# Reading a nanobody's interface with a peptidyl-prolyl isomerase

A tryptophan sits in a helix of our target, a peptidyl-prolyl cis-trans isomerase, at a site it shares with tyrosines, phenylalanines and glycine-rich loops. What should a nanobody offer such a surface? Every structure and outcome here is computed from models of the complex, and none is measured.

The target: MAMTTTASGLQYEDTTPGNGEEAKAGQNVSVHYTGWLYNDGVQGAKFDSSRDRNSPFDFSLGAGMVIKGWDEGVQGMKIGGHRTLVIPANLGYGARGAGGVIPPNATLKFDVELIKIGR

The starting nanobody: QVQLQESGGGLVQPGGSLRLSCAASGSTLSEHFAGWYRQVPGKERELVATILINGDTIFADSARGRFTISRGNAKNTVYLQMNNLKPEDTAVYYCWSIRPGVLGGETWGQGTQVTVSS

Structure prediction before any mutation:
Amino acid sequence: MAMTTTASGLQYEDTTPGNGEEAKAGQNVSVHYTGWLYNDGVQGAKFDSSRDRNSPFDFSLGAGMVIKGWDEGVQGMKIGGHRTLVIPANLGYGARGAGGVIPPNATLKFDVELIKIGR
Amino acid sequence: QVQLQESGGGLVQPGGSLRLSCAASGSTLSEHFAGWYRQVPGKERELVATILINGDTIFADSARGRFTISRGNAKNTVYLQMNNLKPEDTAVYYCWSIRPGVLGGETWGQGTQVTVSS
């Protein structure tokens, strides 16, 4: 299984390509996601999932409201699509990490489903 | 936008206890990691404790066994119960929160002084 690596170092693979409208910077989007630590190619501990809360997460795509790997990696998804993102630390939480939940310099893996594109 | 306000700091004798409170306004903390950092002058802020969205907790070694962290019933409050306080626990304690996946979602309170001295 081969992922696409972008110029930023983000890796992604569409596991379900989706149909219809494509997400672009400047649009509000609604996603379901699950995130894990990702060490040396091995999926580690789950740190969060919108599915556990039964509530999709809404954000303005490309606006710097989310980690850089999401702002880049969700662009180009189509509604109903599922995409795996592997996000190096510089596109995630960097050297600082997050409250001991995300270690310094952590690589992250996300599964993302694009639910809706809004205005 | 979440805004955080700490309370409960003060002067306490060694071996004593304090309970810090962090009140969120503007939104609840139900979808946030939340916790406490502390800072001694001239040093970097250090993690004390974090409570995850599912309720699991993480503690720094210096706090493990003496401190507990919990959420309030209203989903907008986080508490740090500090027991068996030592002089080295003297610091400014900052409430902190982040919504996972959101880079700009990290929020800090203004800080509350805890002083442990006889």
């Amino acid at each position: 299984m081969a992922m696409t690596t972008t110029a930023s170092g983000l890796q992604y693979e569409d596991t379900t390509p989706g149909n219809g409208e494509e997400a672009k910077a400047g649009q509000n989007v609604s996603v379901h996601y699950t995130g894990w630590l990702y060490n040396d190619g091995v999926q580690g501990a789950k740190f969060d999932s919108s599915r556990d809360r039964n509530s999709p997460f809404d954000f303005s795509l490309g606006a710097g409201m989310v980690i850089k790997g999401w702002d880049e990696g969700v662009q180009g998804m189509k509604i109903g699509g599922h995409r795996t993102l592997v996000i190096p630390a510089n596109l995630g939480y960097g050297a600082r990490g997050a409250g001991g939940v995300i270690p310094p310099n952590a690589t992250l893996k996300f599964d993302v489903e694009l639910i809706k594109i809004g205005r | 936008q979440v805004q955080l306000q700490e309370s409960g700091g003060g002067l306490v004798q060694p071996g004593g206890s304090l309970r810090l409170s962090c009140a969120a306004s503007g939104s609840t903390l139900s979808e946030h990691f939340a916790g406490w950092y502390r800072q001694v002058p001239g040093k970097e802020r250090e993690l004390v404790a974090t409570i995850l969205i599912n309720g699991d907790t993480i503690f720094a070694d210096s706090a493990r066994g003496r401190f507990t962290i919990s959420r309030g019933n209203a989903k907008n409050t986080v508490y740090l119960q500090m027991n068996n306080l030592k002089p080295e626990d003297t610091a400014v304690y900052y409430c902190w929160s982040i919504r996972p996946g959101v880079l700009g979602g990290e929020t800090w309170g203004q800080g509350t002084q805890v002083t442990v001295s006889s």

Numbering runs sequentially along each chain, with no antibody scheme. Substitutions are always in the binder, and each round is compared with the reference, the best design so far.

## 1. E31Y/E106D

The binder's E31, in CDR1, rests against target R53, while E106, in CDR3, forms a salt bridge with target R96. Does E31Y/E106D reduce predicted affinity?

No, it seems steady, and the reference stays. Tyrosine still lies against R53, and the shorter aspartate still reaches R96. Both interactions survive, which probably explains the tie.

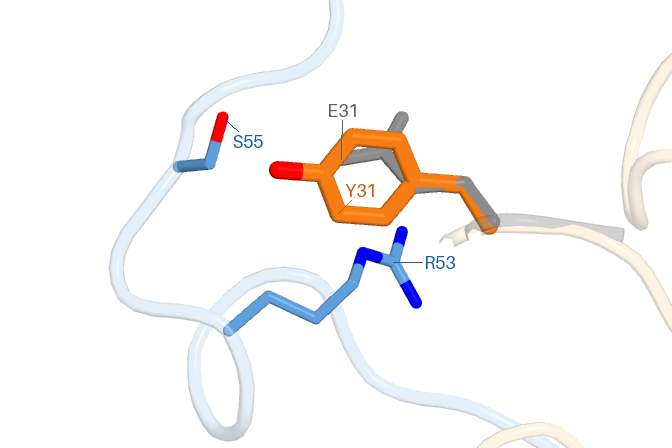
E31Y beside target R53 and S55, with the old side chain gray, the new one orange and the target's residues blue. Only one of the repeated predictions is pictured each time, with dashes for its possible hydrogen bonds; a bond that most other predictions lack is treated as absent in the text.

## 2. D56R/I98L

D56, in CDR2, has no lasting contact with the target, and I98, in CDR3, packs against target Y93 and A98. Imagine a binder differing only by D56R/I98L. How would it compare?

Its predicted affinity is higher, and it becomes the reference. Yet R56 finds no steady partner, and L98 only grazes Y93 and A98. The contacts do not explain the gain, and neither substitution can claim it alone.

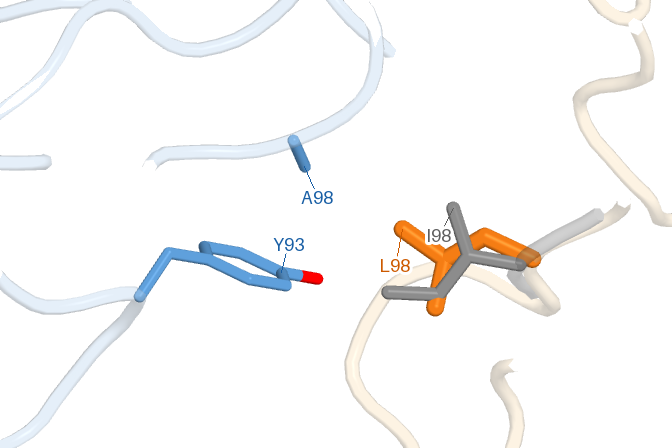
I98L with target Y93 and A98.

## 3. L103V

In CDR3, L103 lies along target G64, M65, V66 and I67, sharing a backbone hydrogen bond with M65. Is L103V an upgrade or a downgrade?

An upgrade in predicted binding, so valine is carried forward. It keeps the hydrogen bond and all the packing except against I67. A side chain branched near the backbone may suit this extended pairing, though the contacts show no clear reason for a gain.

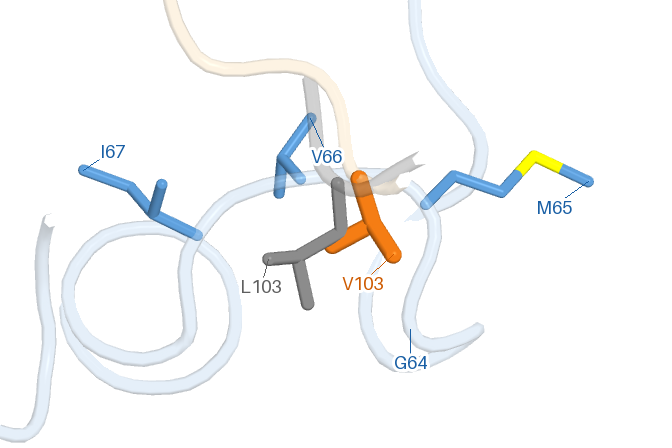
L103V with target G64, M65, V66 and I67.

## 4. R99K

The binder's R99, in CDR3, leans on target F57. Could R99K give a tighter hold?

No, the modelled hold stays similar, and arginine remains. Lysine keeps the positive charge but scarcely reaches the ring, suggesting that this contact contributes little.

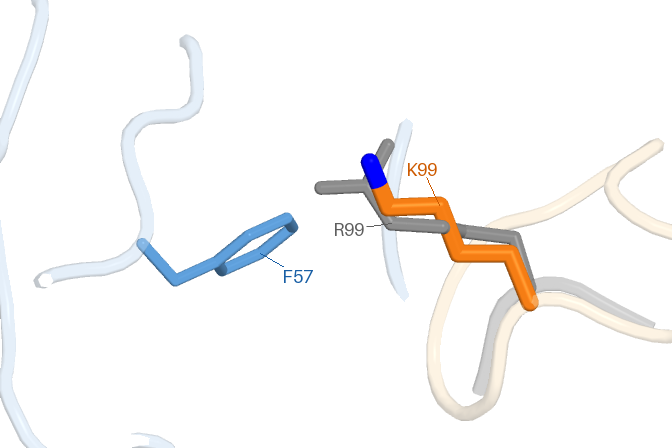
R99K with target F57.

## 5. P100F/V103T

In CDR3, P100 packs against target D48, and V103 follows target G64 to V66. Does P100F/V103T improve binding, or is it a liability?

Neither: the prediction is neutral, and the reference stands. F100 meets target F47, Y93, I102 and F110. T103 keeps the backbone bond to M65 and adds hydrogen bonds to the backbone of target G64 and V66. More contacts need not mean more affinity; losing proline's rigidity or stripping water from a hydroxyl may offset them.

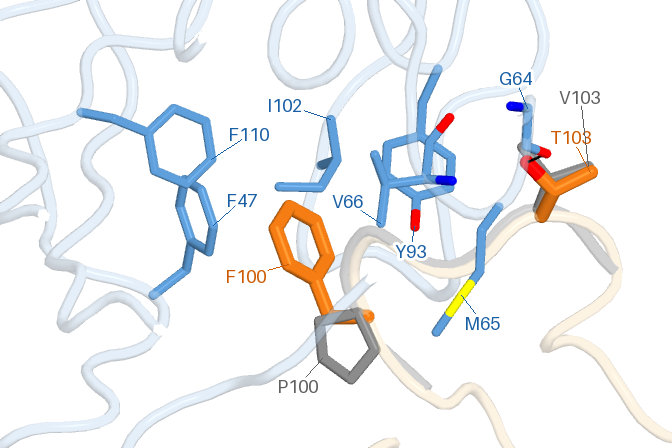
P100F and V103T with target F47, G64, M65, V66, Y93, I102 and F110.

## 6. E31P

In this reference, the binder's E31 touches target R53 and hydrogen-bonds to target S55. Is E31P bad news for binding?

Yes, predicted binding suffers, so glutamate stays. Proline loses the hydrogen bond and hardly meets R53. Since tyrosine was tolerated here alongside E106D, the likelier problem is proline's ring, which restricts the backbone and may distort CDR1.

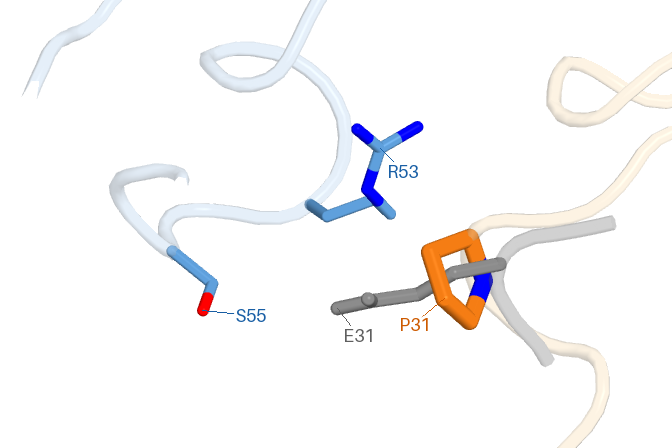
E31P with target R53 and S55.

## 7. I58V/G101L

I58, in CDR2, touches target V101. The binder's G101, in CDR3, hydrogen-bonds through its backbone to target I67 and Y93. Does I58V/G101L reduce predicted affinity?

No, it rises greatly, and this pair enters the reference. L101 keeps both bonds and reaches into a pocket formed by target Y33, F57, I67, W70 and F110. V58 now touches target G100, and the binder's R99 eases away from F57. Filling space that glycine left empty is the probable source of the gain, although the two substitutions are not separated.

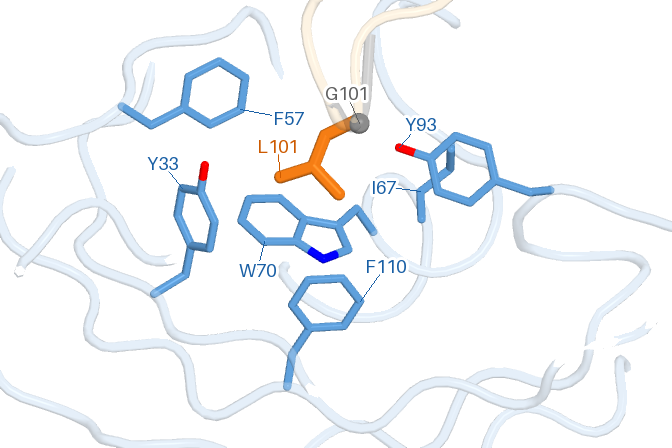
G101L with target Y33, F57, I67, W70, Y93 and F110.

## 8. S30F/R99Y

The binder's S30, in CDR1, just brushes target R53, as R99 does target F57. Picture the reference with S30F/R99Y. Where would its affinity fall?

Lower, the model predicts, and the pair is dropped. Neither ring makes more than a glancing contact, and the binder's L101 loses its packing against F57. The added bulk may disturb the loops without finding anywhere to settle, but we cannot say which ring is responsible.

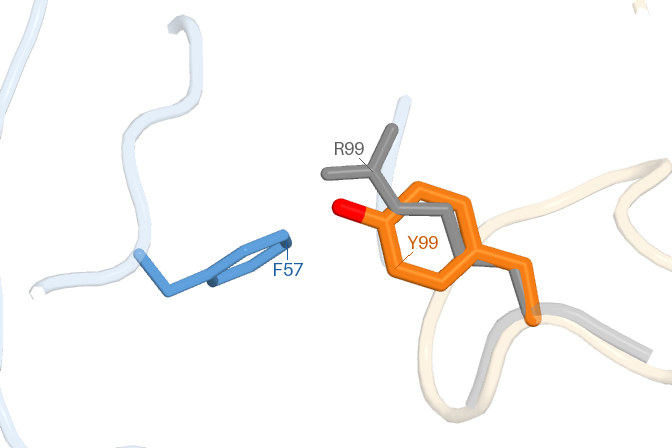
R99Y with target F57.

## 9. E31G/F33W

In CDR1, E31 now only skims target R53 and S55, while F33 packs against target F47 and V101. Is E31G/F33W an upgrade or a downgrade?

A sideways move in predicted binding, leaving the reference unchanged. W33 keeps both partners and adds target I102, but the binder's W96 loses target A98 and its L101 loses target F57. Those changes may cancel. G31 barely meets R53, so the glutamate side chain looks dispensable.

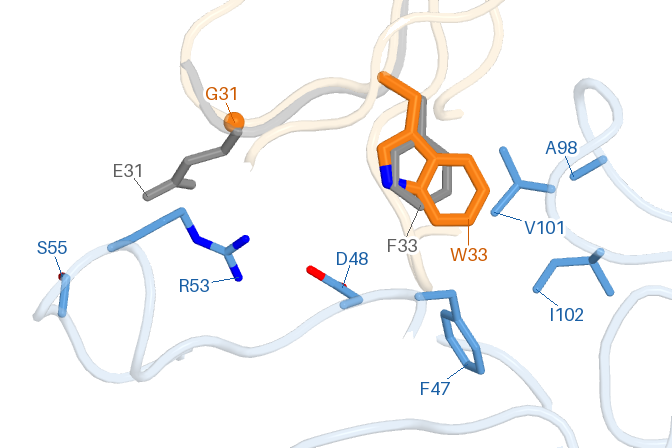
E31G and F33W with target F47, D48, R53, S55, A98, V101 and I102.

## 10. N54S

N54, in CDR2, makes no steady contact with the target. Could N54S tighten the hold?

No, the computed hold is much the same, and asparagine stays. Serine has no steady partner either, as we might expect when one small polar residue replaces another outside the contact surface.

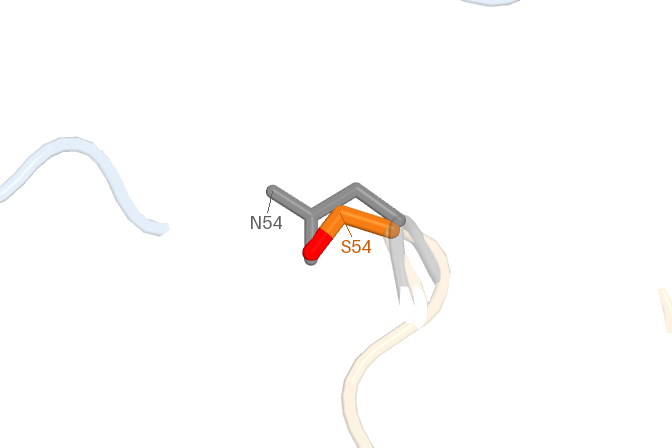
N54S, with no target residue close enough to be drawn.

## 11. F33W/L98I

The binder's F33 lies on target F47 and V101, and its L98 grazes target Y93 and A98. Does F33W/L98I help binding or hinder it?

Neither, by prediction, so nothing is carried forward. Tryptophan again reaches target I102, and again the binder's W96 and L101 each lose a contact. I98 only brushes Y93. Position 33 seems to accept either ring, and position 98 shows no clear preference between the two isomers.

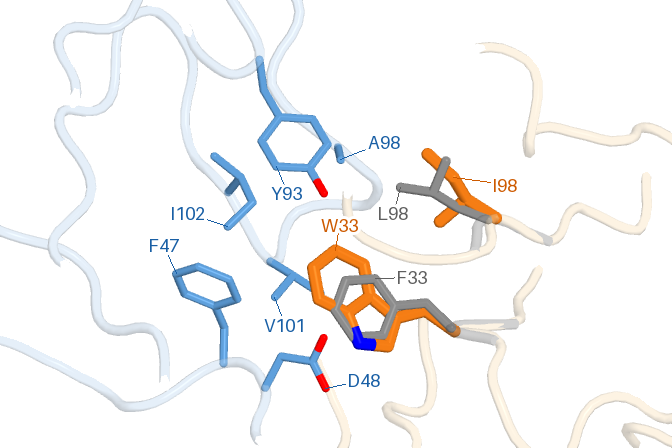
F33W and L98I with target F47, D48, Y93, A98, V101 and I102.

## 12. T50F/W96F

T50, in CDR2, hydrogen-bonds to the backbone of target G99 and touches target V101. W96, in CDR3, packs against target A98 and G99. Is T50F/W96F bad news?

Yes, predicted binding falls sharply, and the pair is rejected. F50 still touches V101 but has no hydroxyl for the bond, and F96 keeps only G99. Nearby, the binder's L47 and V58 lose their contacts with this loop, while its Y37 gains some. A glycine-rich loop offers mostly backbone, so it probably needs a close fit and well-placed polar partners. Either substitution could be spoiling that.

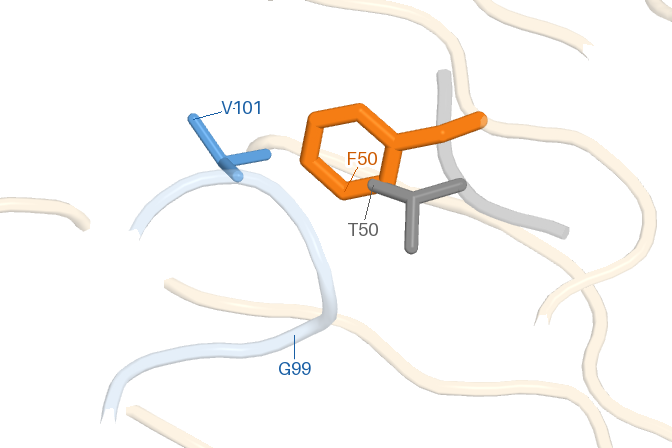
T50F with target G99 and V101.

## 13. F33I/V103L

The binder's F33 covers target F47 and V101, and its V103 lies against target M65 and V66. Does F33I/V103L reduce predicted affinity?

Yes, by a large margin, so the reference holds. I33 has no steady target contact, whereas L103 keeps the backbone bond to M65 and extends to target G64 and I67. Suspicion falls on the lost ring, since isoleucine appears too short to span the gap, but this pair alone cannot settle it.

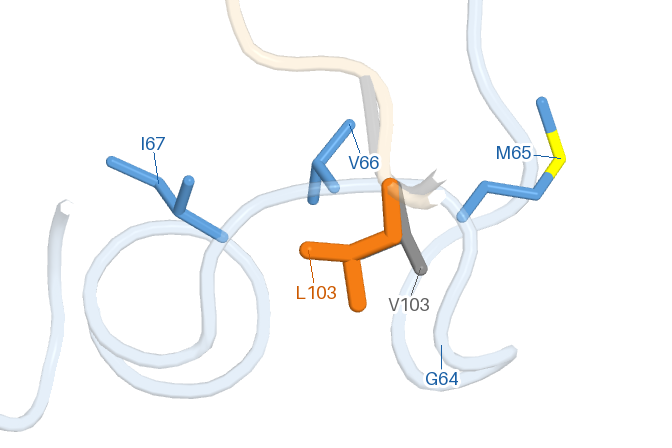
V103L with target G64, M65, V66 and I67.

## 14. L101Q

The binder's L101 sits among target Y33, F57, I67, W70 and F110. Imagine changing only this residue, by L101Q. How would affinity compare?

It is predicted to be roughly unchanged, and leucine stays. Glutamine keeps both backbone bonds and still packs against I67, W70 and F110. It gives up Y33 and F57 but adds hydrogen bonds to target D48 and Y93. The pocket apparently accepts a polar occupant of similar size when its polar atoms find partners.

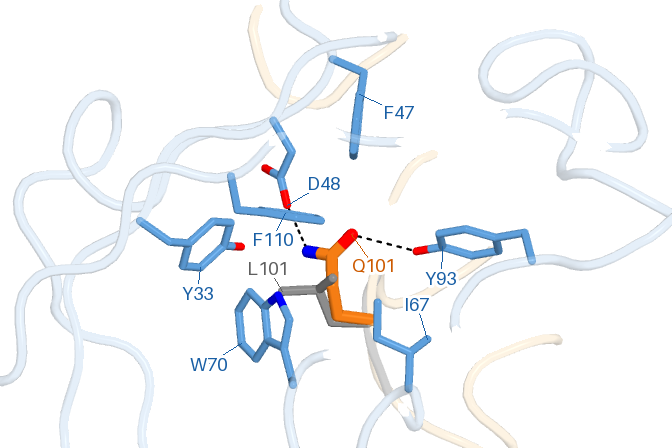
L101Q with target Y33, F47, D48, I67, W70, Y93 and F110.

## 15. V103L

The binder's V103 touches target M65 and V66 and pairs with the M65 backbone. On its own, is V103L an upgrade or a downgrade?

Neither, in the prediction, and valine is kept. Leucine preserves those contacts and adds target I67. This points to F33I as the main cause of the loss in round 13. It also shows that valine's advantage in round 3 depends on context, and is no longer evident after I58V/G101L.

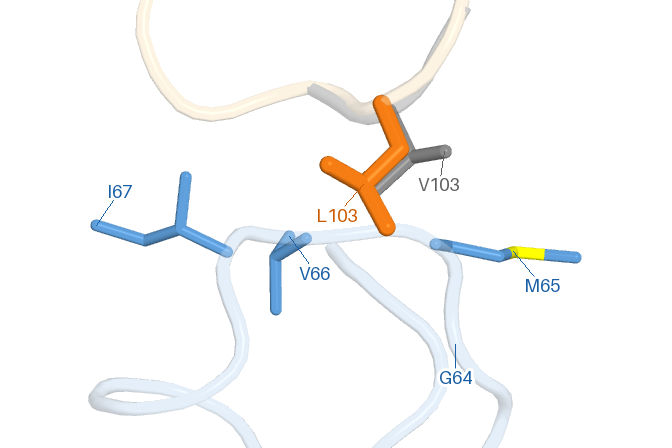
V103L with target G64, M65, V66 and I67.

## 16. I53L

The binder's I53, in CDR2, packs against the target's R53. Could I53L give a tighter hold?

No, the modelled hold is looser, and isoleucine remains. Leucine only skims target D48 and R53. The two side chains are the same size, so shape probably matters: isoleucine's earlier branch seems to place its carbons better against the arginine.

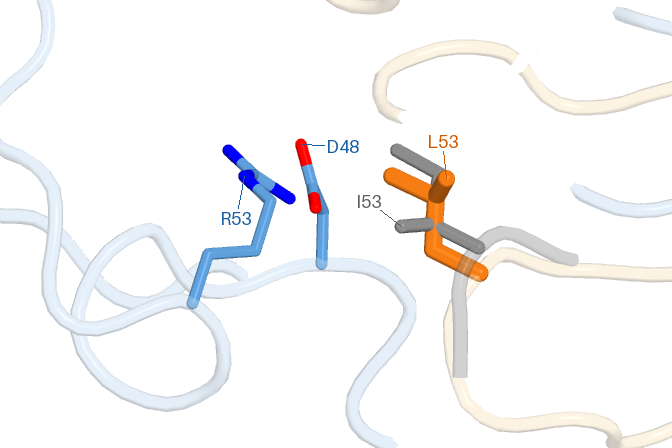
I53L with target D48 and R53.

## What this target wants

The best design comes from round 7 and carries D56R/I58V/I98L/G101L/L103V. Its predicted binding is far better than the start's, and its interface is modelled with confidence.

Its sequence: QVQLQESGGGLVQPGGSLRLSCAASGSTLSEHFAGWYRQVPGKERELVATILINGRTVFADSARGRFTISRGNAKNTVYLQMNNLKPEDTAVYYCWSLRPLVVGGETWGQGTQVTVSS

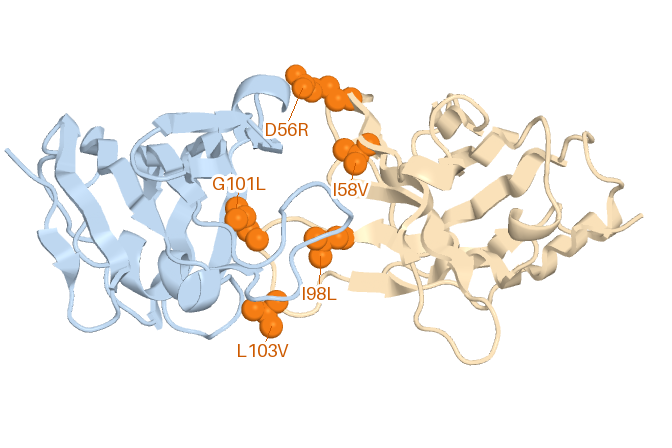
The whole final complex, target pale blue and binder pale orange, with the side chains that differ from the start as orange spheres.

The predictions favor a medium-sized side chain at binder position 101, either leucine or glutamine, filling the pocket at target W70. Backbone hydrogen bonds hold CDR3 there, from position 101 to target I67 and Y93 and from position 103 to target M65. Valine or leucine serves at 103.

They also favor an aromatic ring at binder position 33 against target F47 and V101, and isoleucine at 53 against target R53. Around target G99, they favor keeping the binder's T50 and W96, with framework Y37 supplying another hydrogen bond. An acidic residue at 106 preserves the salt bridge to target R96.

The binder changes to avoid, on these predictions, are isoleucine at 33, leucine at 53, proline at 31, and the pairs T50F/W96F and S30F/R99Y.